# Shaping a minibinder against an ApaG domain-containing protein

The target was an ApaG domain-containing protein from Commensalibacter.

Target sequence: MDYQIPPLLFSSITKKDKEQYRDLYEDFFVFKTMSHNVHIAIYPSWLEEYSYPRRNIYSWTYHVCIENHNKTPIYILNKTWNIIKENNQVTTIDTKLVIDDVAKVNPNEVCEYTSCITLNTSSNIVKGHFRITDDTGQILNIDIPSFTLDNPYDFYSVN

The site centred on an exposed β-strand edge, which a 72-residue minibinder approached with a helix and a strand of its own.

Starting binder: MRRSRRRELRELVREILELILKIVRERADQGNSPEVDLYFKKNEKGNWKFYVIVTDLDTGSSETAIFDFEFN

This is the structural model for those sequences.
Amino acid sequence: MDYQIPPLLFSSITKKDKEQYRDLYEDFFVFKTMSHNVHIAIYPSWLEEYSYPRRNIYSWTYHVCIENHNKTPIYILNKTWNIIKENNQVTTIDTKLVIDDVAKVNPNEVCEYTSCITLNTSSNIVKGHFRITDDTGQILNIDIPSFTLDNPYDFYSVN
Amino acid sequence: MRRSRRRELRELVREILELILKIVRERADQGNSPEVDLYFKKNEKGNWKFYVIVTDLDTGSSETAIFDFEFN
């Protein structure tokens, strides 16, 4: 079974365009938050064909939508993830998102990207933030919604 | 023959996703914990640029590949 990542455009989608594609996300589990007039939505999905539990290889995608509700542009610099594994180990990763240019998100635009991630534990919590700047030059941390990366066949899962 | 204008963005995105999933599998088979980020950005000429960032979650090291595609 192939996982199909939504073919959304990076950094030029208006609210109206997002509403046009709403049906693509209807079946996805979503985590959402709002801070500093920036909406963040994260859609994780299990990659069964890229997971090998006998070898402690567990894979997911997560799709990220960042919507700017400010009246001026924001510029996404990097992400910082804290991955809390079910064995209570914590991994902190800091990743630059754009190498050539600071990712610019104009007012009422949506920036989207997709990540594929492999972990050695079947149940994980991800916390973190995006570091952004604006036209005033200030640096802000925009917290993500905490989200989970779970094996849906783990019989210790809630459902 | 140059047929880039007829090539659908959907087919290109699918090809890039298949590359990403191959990278994830190869790194996982080596015992690593990869994270692979896919970003794409439309330049001022209307052409698509794709960024694939591969991060080893155990070491924190990362590599970036950039793919430029022109749709004339």

In the binder's first strand, P34, V36 and L38 made backbone hydrogen bonds with target T118, C116 and T114, respectively. The binder's helix lay across target I5, Y50 and C116, while binder L57 reached from a loop to target I93 and I117.

All structures and binding outcomes described here came from computation, not experiment. In each round, a script edited the best design so far.

## The paired strand and the helix beside it

Round 1 combined V36Y and W48F, and predicted binding went down. The binder's Y36 kept the backbone bond to target C116 but gained nothing with its ring, and F48 lost a marginal contact with target L9. Nearby, binder P34 lost its bond and packing with target T118, suggesting disturbed strand pairing. Neither edit was kept.

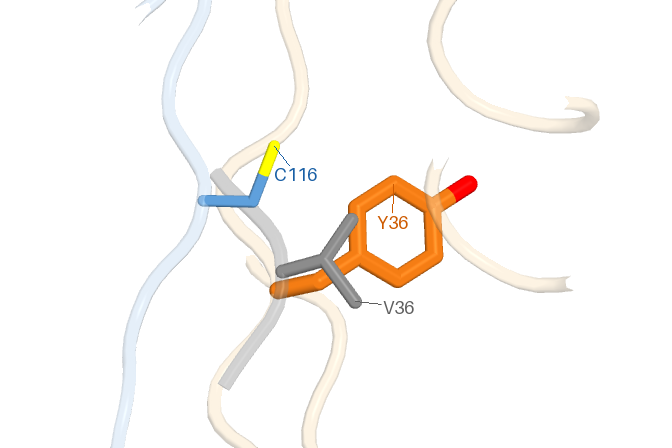
V36Y beside target C116, with the old side chain in gray, the new one in orange and the target in blue. Here and below, any dashes link polar atoms that lie close in one sampled model; the text counts only contacts that most of the models share.

Round 2 introduced L17Y and S33N, and with both included, the binder was expected to outbind the starting design. Helix position 17 shifted its packing from target I5 to L9. In the loop, where serine had only grazed the target, N33 hydrogen-bonded to the backbone of target T118 and rested against L119. Either the larger ring or the longer polar side chain could have helped, and both were carried forward.

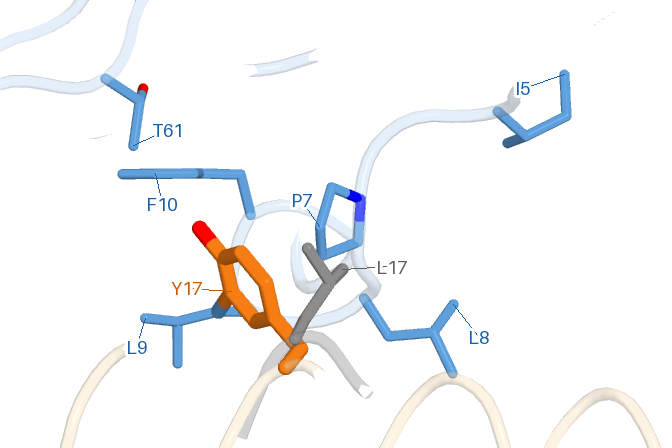
L17Y among target I5, P7, L8, L9, F10 and T61.

Round 3 tried V24L, which came out ahead of the best design so far in the prediction. The binder's valine had touched only target C116, whereas leucine reached C116, I117 and T118. One extra carbon probably let the helix fill more of the space above the target strand. L24 was retained.

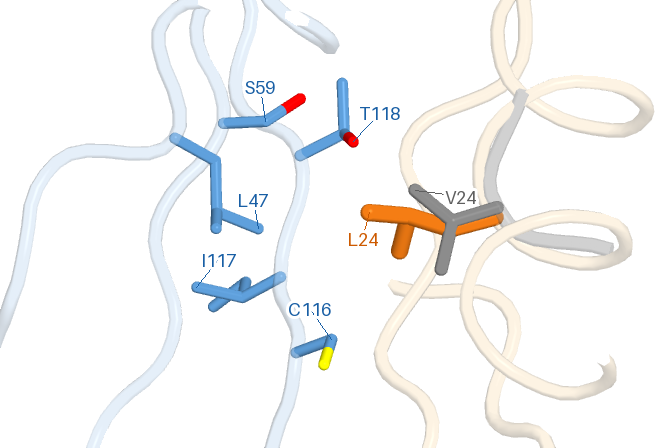
V24L with target L47, S59, C116, I117 and T118.

In round 4, the binder bearing L21P and K41Q was predicted to hold the target far less well. Binder position 21 kept target Y50 but lost C116, and position 41 lost a hydrogen bond to the backbone of target K104. Proline lacks the amide hydrogen that a helix needs, and distortion might explain why binder R25 also let go of target E49 and Y50. The pair was discarded.

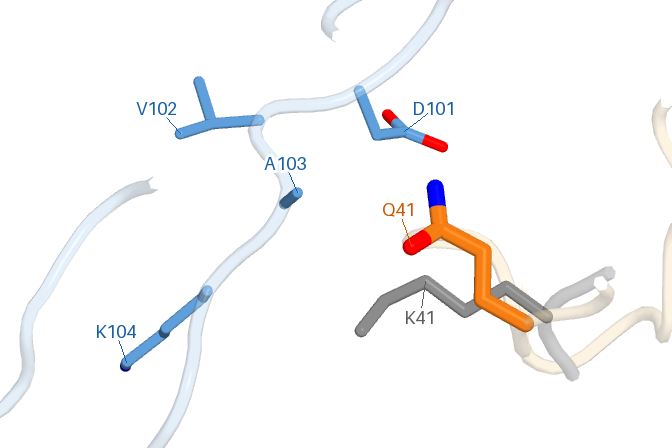
K41Q near target D101, V102, A103 and K104.

Round 5 paired P34L with E35R, and the computed effect on affinity was strongly detrimental. Binder L34 kept the backbone bond to target T118 but lost proline's packing. At position 35, arginine gave up a hydrogen bond to target Y62 and replaced a salt bridge to target K79 with two neighbouring positive charges. Repulsion was a plausible cost, though inseparable from the loss of proline. Both edits were dropped.

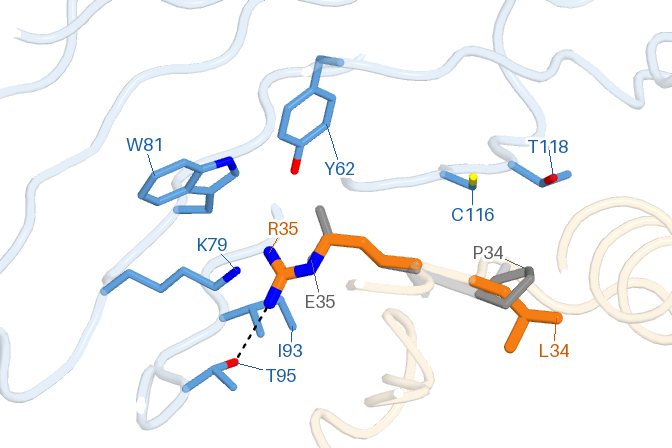
E35R and P34L with target Y62, K79, T95 and T118.

## The flanks of the site

Round 6 made R10L and K41F, and the variant's modelled affinity seemed about the same as that of the best design so far. Binder position 10 went from no stable contact to brushing target P6. F41 exchanged lysine's bond to target K104 for packing on D101, V102 and A103, perhaps an even trade. Neither edit was adopted.

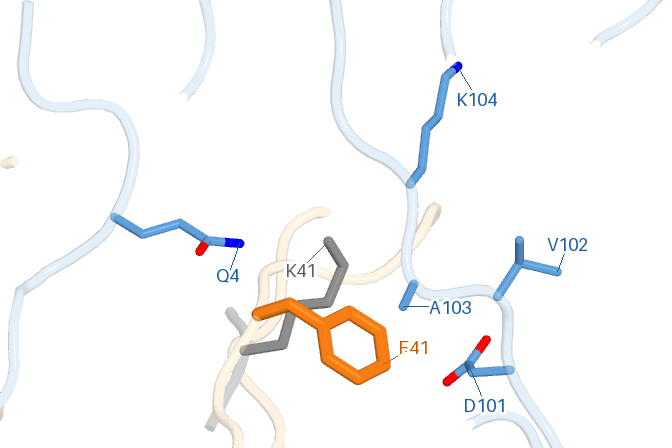
K41F with target Q4 and D101 through K104.

Round 7 tested R25L alone, and predicted binding fell sharply. The binder's arginine had lain against target Y50 and donated a hydrogen bond to the backbone of E49. Leucine packed against target Y50 and Y52 but offered neither a donor nor a charge. This loop apparently suited a long, positively charged side chain better, and R25 stayed.

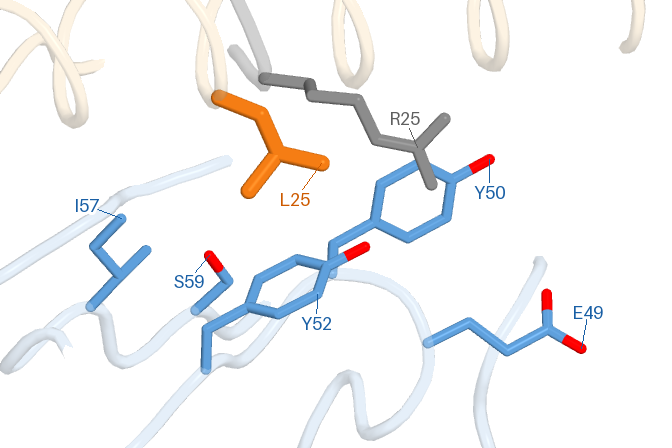
R25L facing target E49, Y50, Y52, I57 and S59.

With round 8's edits, L21A and L57K, the binder was expected to fall far short of the best design so far. No reliable bound arrangement emerged, so only the old contacts offered clues. Alanine shortened a side chain that had covered target Y50 and C116, while lysine brought charge to a position facing the nonpolar target residues I93 and I117. Either could have been costly, and both leucines remained.

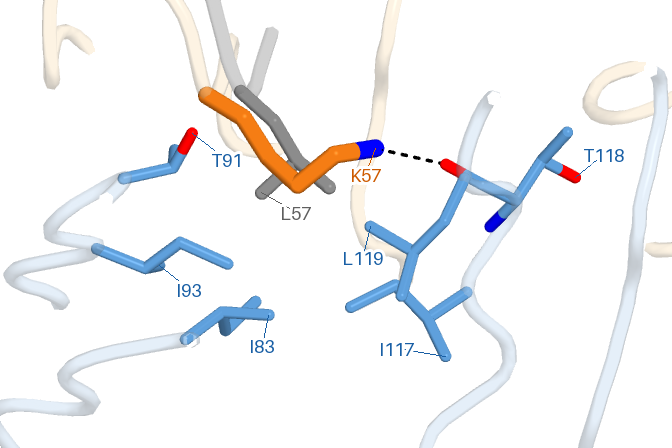
L57K with target I83, T91, I93 and I117 through L119.

Round 9 tried P34Y, which came out far behind in predicted binding. The binder's tyrosine preserved the backbone bond and packing with target T118 and even added a hydrogen bond there. Elsewhere, binder R25 lost target E49 and binder A28 lost T118, but other contacts appeared. The contacts did not clearly explain so large a drop; proline's rigid backbone may have mattered. P34 stayed.

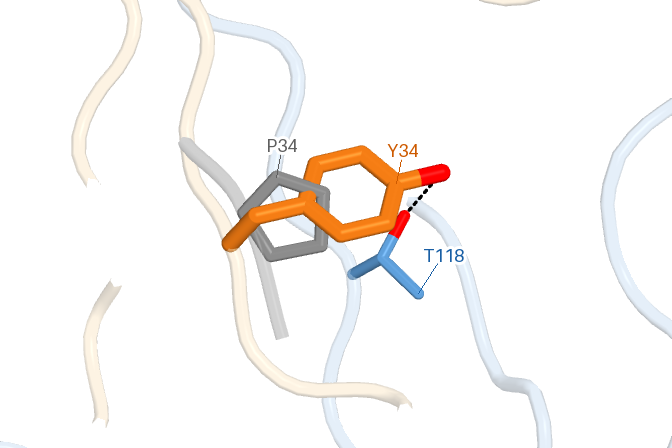
P34Y beside target T118.

In round 10, the binder bearing L57I was predicted to stick about as well as the best design so far. Isoleucine maintained leucine's contacts with target I93 and I117 and added I83 and T91. The patch seemed to accept either isomer without rewarding the extra contacts, and the edit was not taken up.

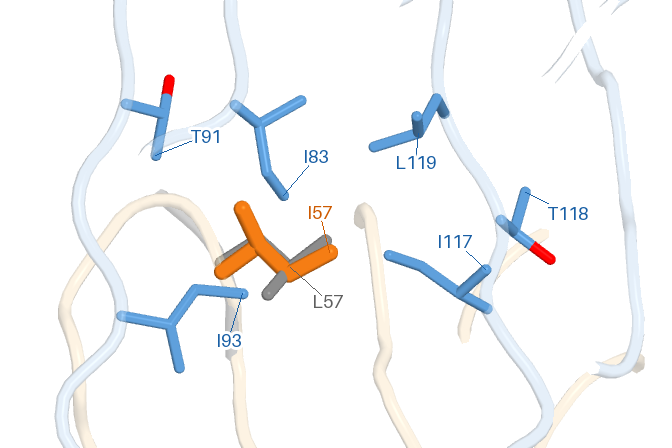
L57I among target I83, T91, I93 and I117.

## The strand's side chains and the helix face

Round 11 combined E35N and D37T, and the computed effect on affinity was beneficial. Both binder acids had formed salt bridges with target K79, and both bridges disappeared. N35 kept target Y62 and I117 and added a hydrogen bond to the backbone of C116, while T37 kept the bond to target S115 and packed against Y113. Binder L9 and V13 also settled against target I13.

Neutral side chains generally cost less to remove from water than charged ones, and threonine favors strands. Either property might have outweighed the lost bridges. The edits were carried forward together.

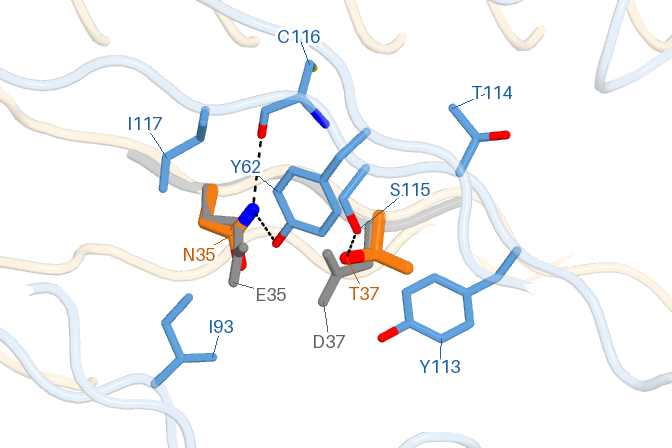
E35N and D37T with target Y62, I93 and Y113 through I117.

Round 12 made L9F and A28G, and the variant's modelled affinity appeared far lower. Binder L9 had touched target I13, and A28 had touched target T118, but the variant could not be placed with confidence. Phenylalanine may have crowded its neighbours, or glycine may have loosened the helix. Neither was kept.

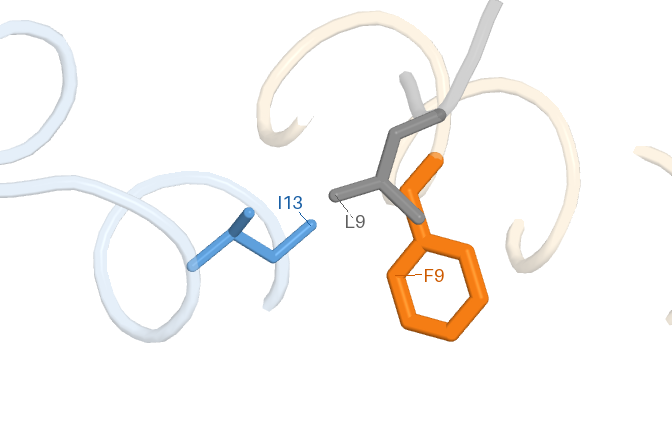
L9F near target I13, with the variant laid onto the earlier design's pose.

Round 13 tested N35W, and predicted binding dropped steeply. Tryptophan still bonded to target Y62 and spread across K79, I93, T95, S115 and I117, but it lost asparagine's bond to the C116 backbone. The binder's helix also lost contacts with target I13 and C116, suggesting that accommodating the large ring shifted the binder. N35 remained.

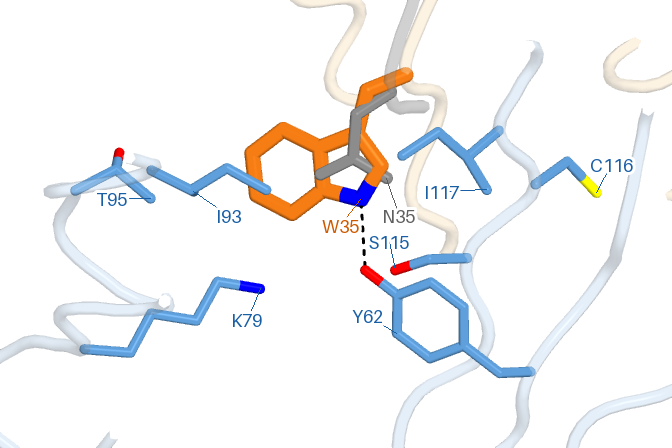
N35W among target Y62, K79, I93, T95 and S115 through I117.

With R14Q and L38M included in round 14, the binder was expected to underperform by a wide margin. Binder position 14, previously just grazing target F10, now bonded to Y3 and touched I5. M38 kept the backbone bond to target T114 and reached L8. These gains may have come at the helix's expense, since binder V13, R25 and A28 lost target I13, E49 and T118, respectively. The pair was set aside.

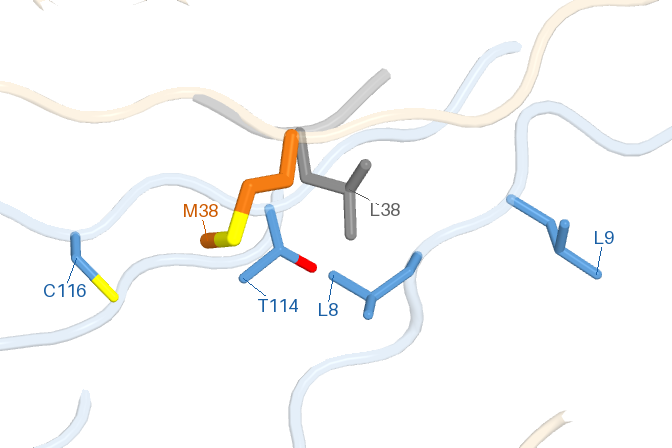
L38M with target L8, L9, T114 and C116.

Round 15 paired L38M with Y39F and came out far behind in the prediction. Binder L38 had paired with target T114, and Y39 had packed against target V98, C111 and Y113; the variant gave no dependable pose to compare. Two large declines now cast suspicion on methionine, but it was never tested alone, and losing the tyrosine hydroxyl might also have mattered. Both edits were dropped.

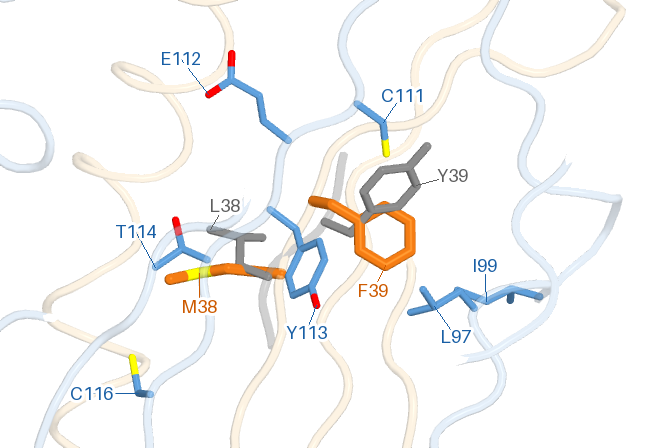
Y39F and L38M with target L97, I99, C111 through T114, and C116.

## The helix, the loop and the strand's end

In round 16, the binder bearing L21W and T55S was predicted to bind far more weakly, and its placement was uncertain. Binder L21 had fitted against target Y50 and C116, whereas T55 had scarcely reached target T95. Crowding by tryptophan was therefore a reasonable guess, although serine could also have weakened the binder's second strand. Neither edit was retained.

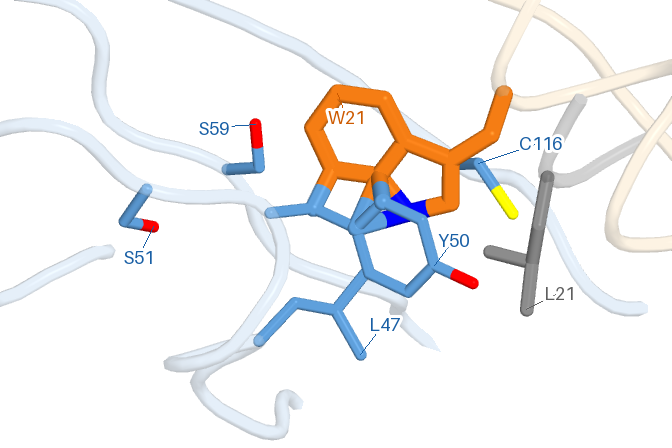
L21W with target L47, Y50, S51, S59 and C116.

Round 17 combined R25K and L57I, with essentially no effect on computed affinity. Binder K25 kept target Y50 but lost the bond to E49, while I57 traded target I93 for I83 and gained a backbone hydrogen bond with T91. Since both lysine and leucine at position 25 lacked the E49 bond, charge may have mattered more than that bond, unless I57 compensated here. The best design so far was unchanged.

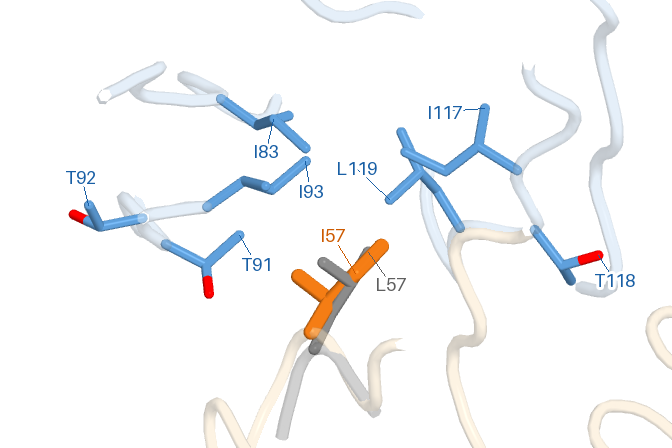
L57I beside target I83, T91, T92, I93 and I117.

Round 18 applied P34Y to the design now carrying N35 and T37, and modelled affinity appeared far lower. The backbone bond and packing with target T118 survived, but binder L9 and V13 lost target I13, and binder I20 lost target C116. As in round 9, the losses lay in the helix, consistent with proline helping to position it. The edit was rejected.

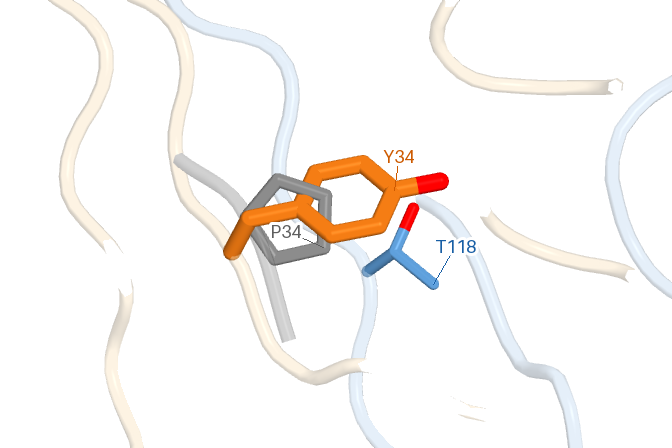
P34Y next to target T118.

Round 19 introduced L24I and I53F, and predicted binding fell a long way, leaving no trustworthy pose. Binder L24 had packed against target C116 and I117, while I53 had only skimmed target K96 and L97. Isoleucine branches closer to the backbone and may have fitted the helix poorly, or phenylalanine may have been too bulky. Neither was adopted.

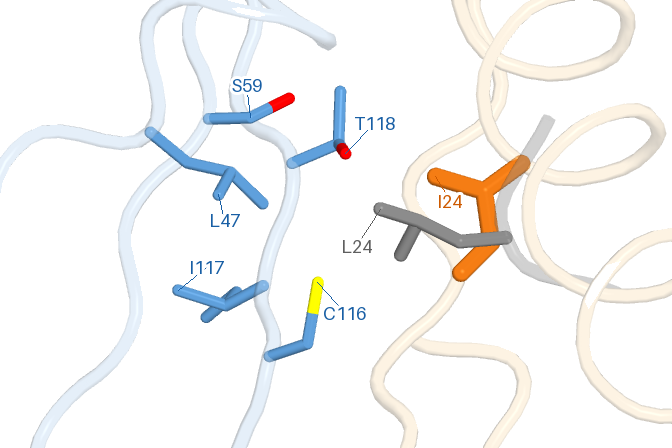
L24I with target L47, S59, C116, I117 and T118.

## The interface as a whole

The best design overall came from round 11 and carried L17Y, V24L, S33N, E35N and D37T. It was predicted to bind far better than the start, with a confidently modelled interface.

Final binder: MRRSRRRELRELVREIYELILKILRERADQGNNPNVTLYFKKNEKGNWKFYVIVTDLDTGSSETAIFDFEFN

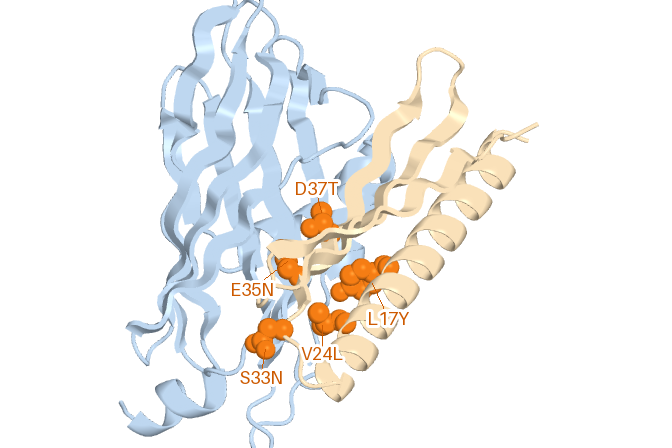
The final complex, with the target in pale blue, the binder in pale orange and side chains that differ from the start as orange spheres.

The predictions favored a binder strand paired through positions 34, 36 and 38 with target T118, C116 and T114, with proline at 34. Between these, compact neutral polar residues were preferred as a pair over acids: asparagine at 35 for target Y62 and the C116 backbone, and threonine at 37 for Y113 and S115. Farther along, binder Y39 covered target V98, C111 and Y113, while binder K41 and K49 formed salt bridges with target D101 and D100.

On the helix, the predictions favored leucines at 21 and 24 over target C116 and a long, positively charged residue at 25 against target Y50. Tyrosine at 17, facing target I5, P6 and L9, helped in combination with asparagine at loop position 33. Either leucine or isoleucine at 57 suited the patch around target I117.

The clearest binder changes to avoid were tyrosine at 34, tryptophan at 35 and leucine at 25, each disfavored on its own. Paired edits also cautioned against proline, alanine or tryptophan at 21, methionine at 38, and positive charge at 35 or 57. Added local contacts often brought no predicted benefit when the helix lost its hold elsewhere.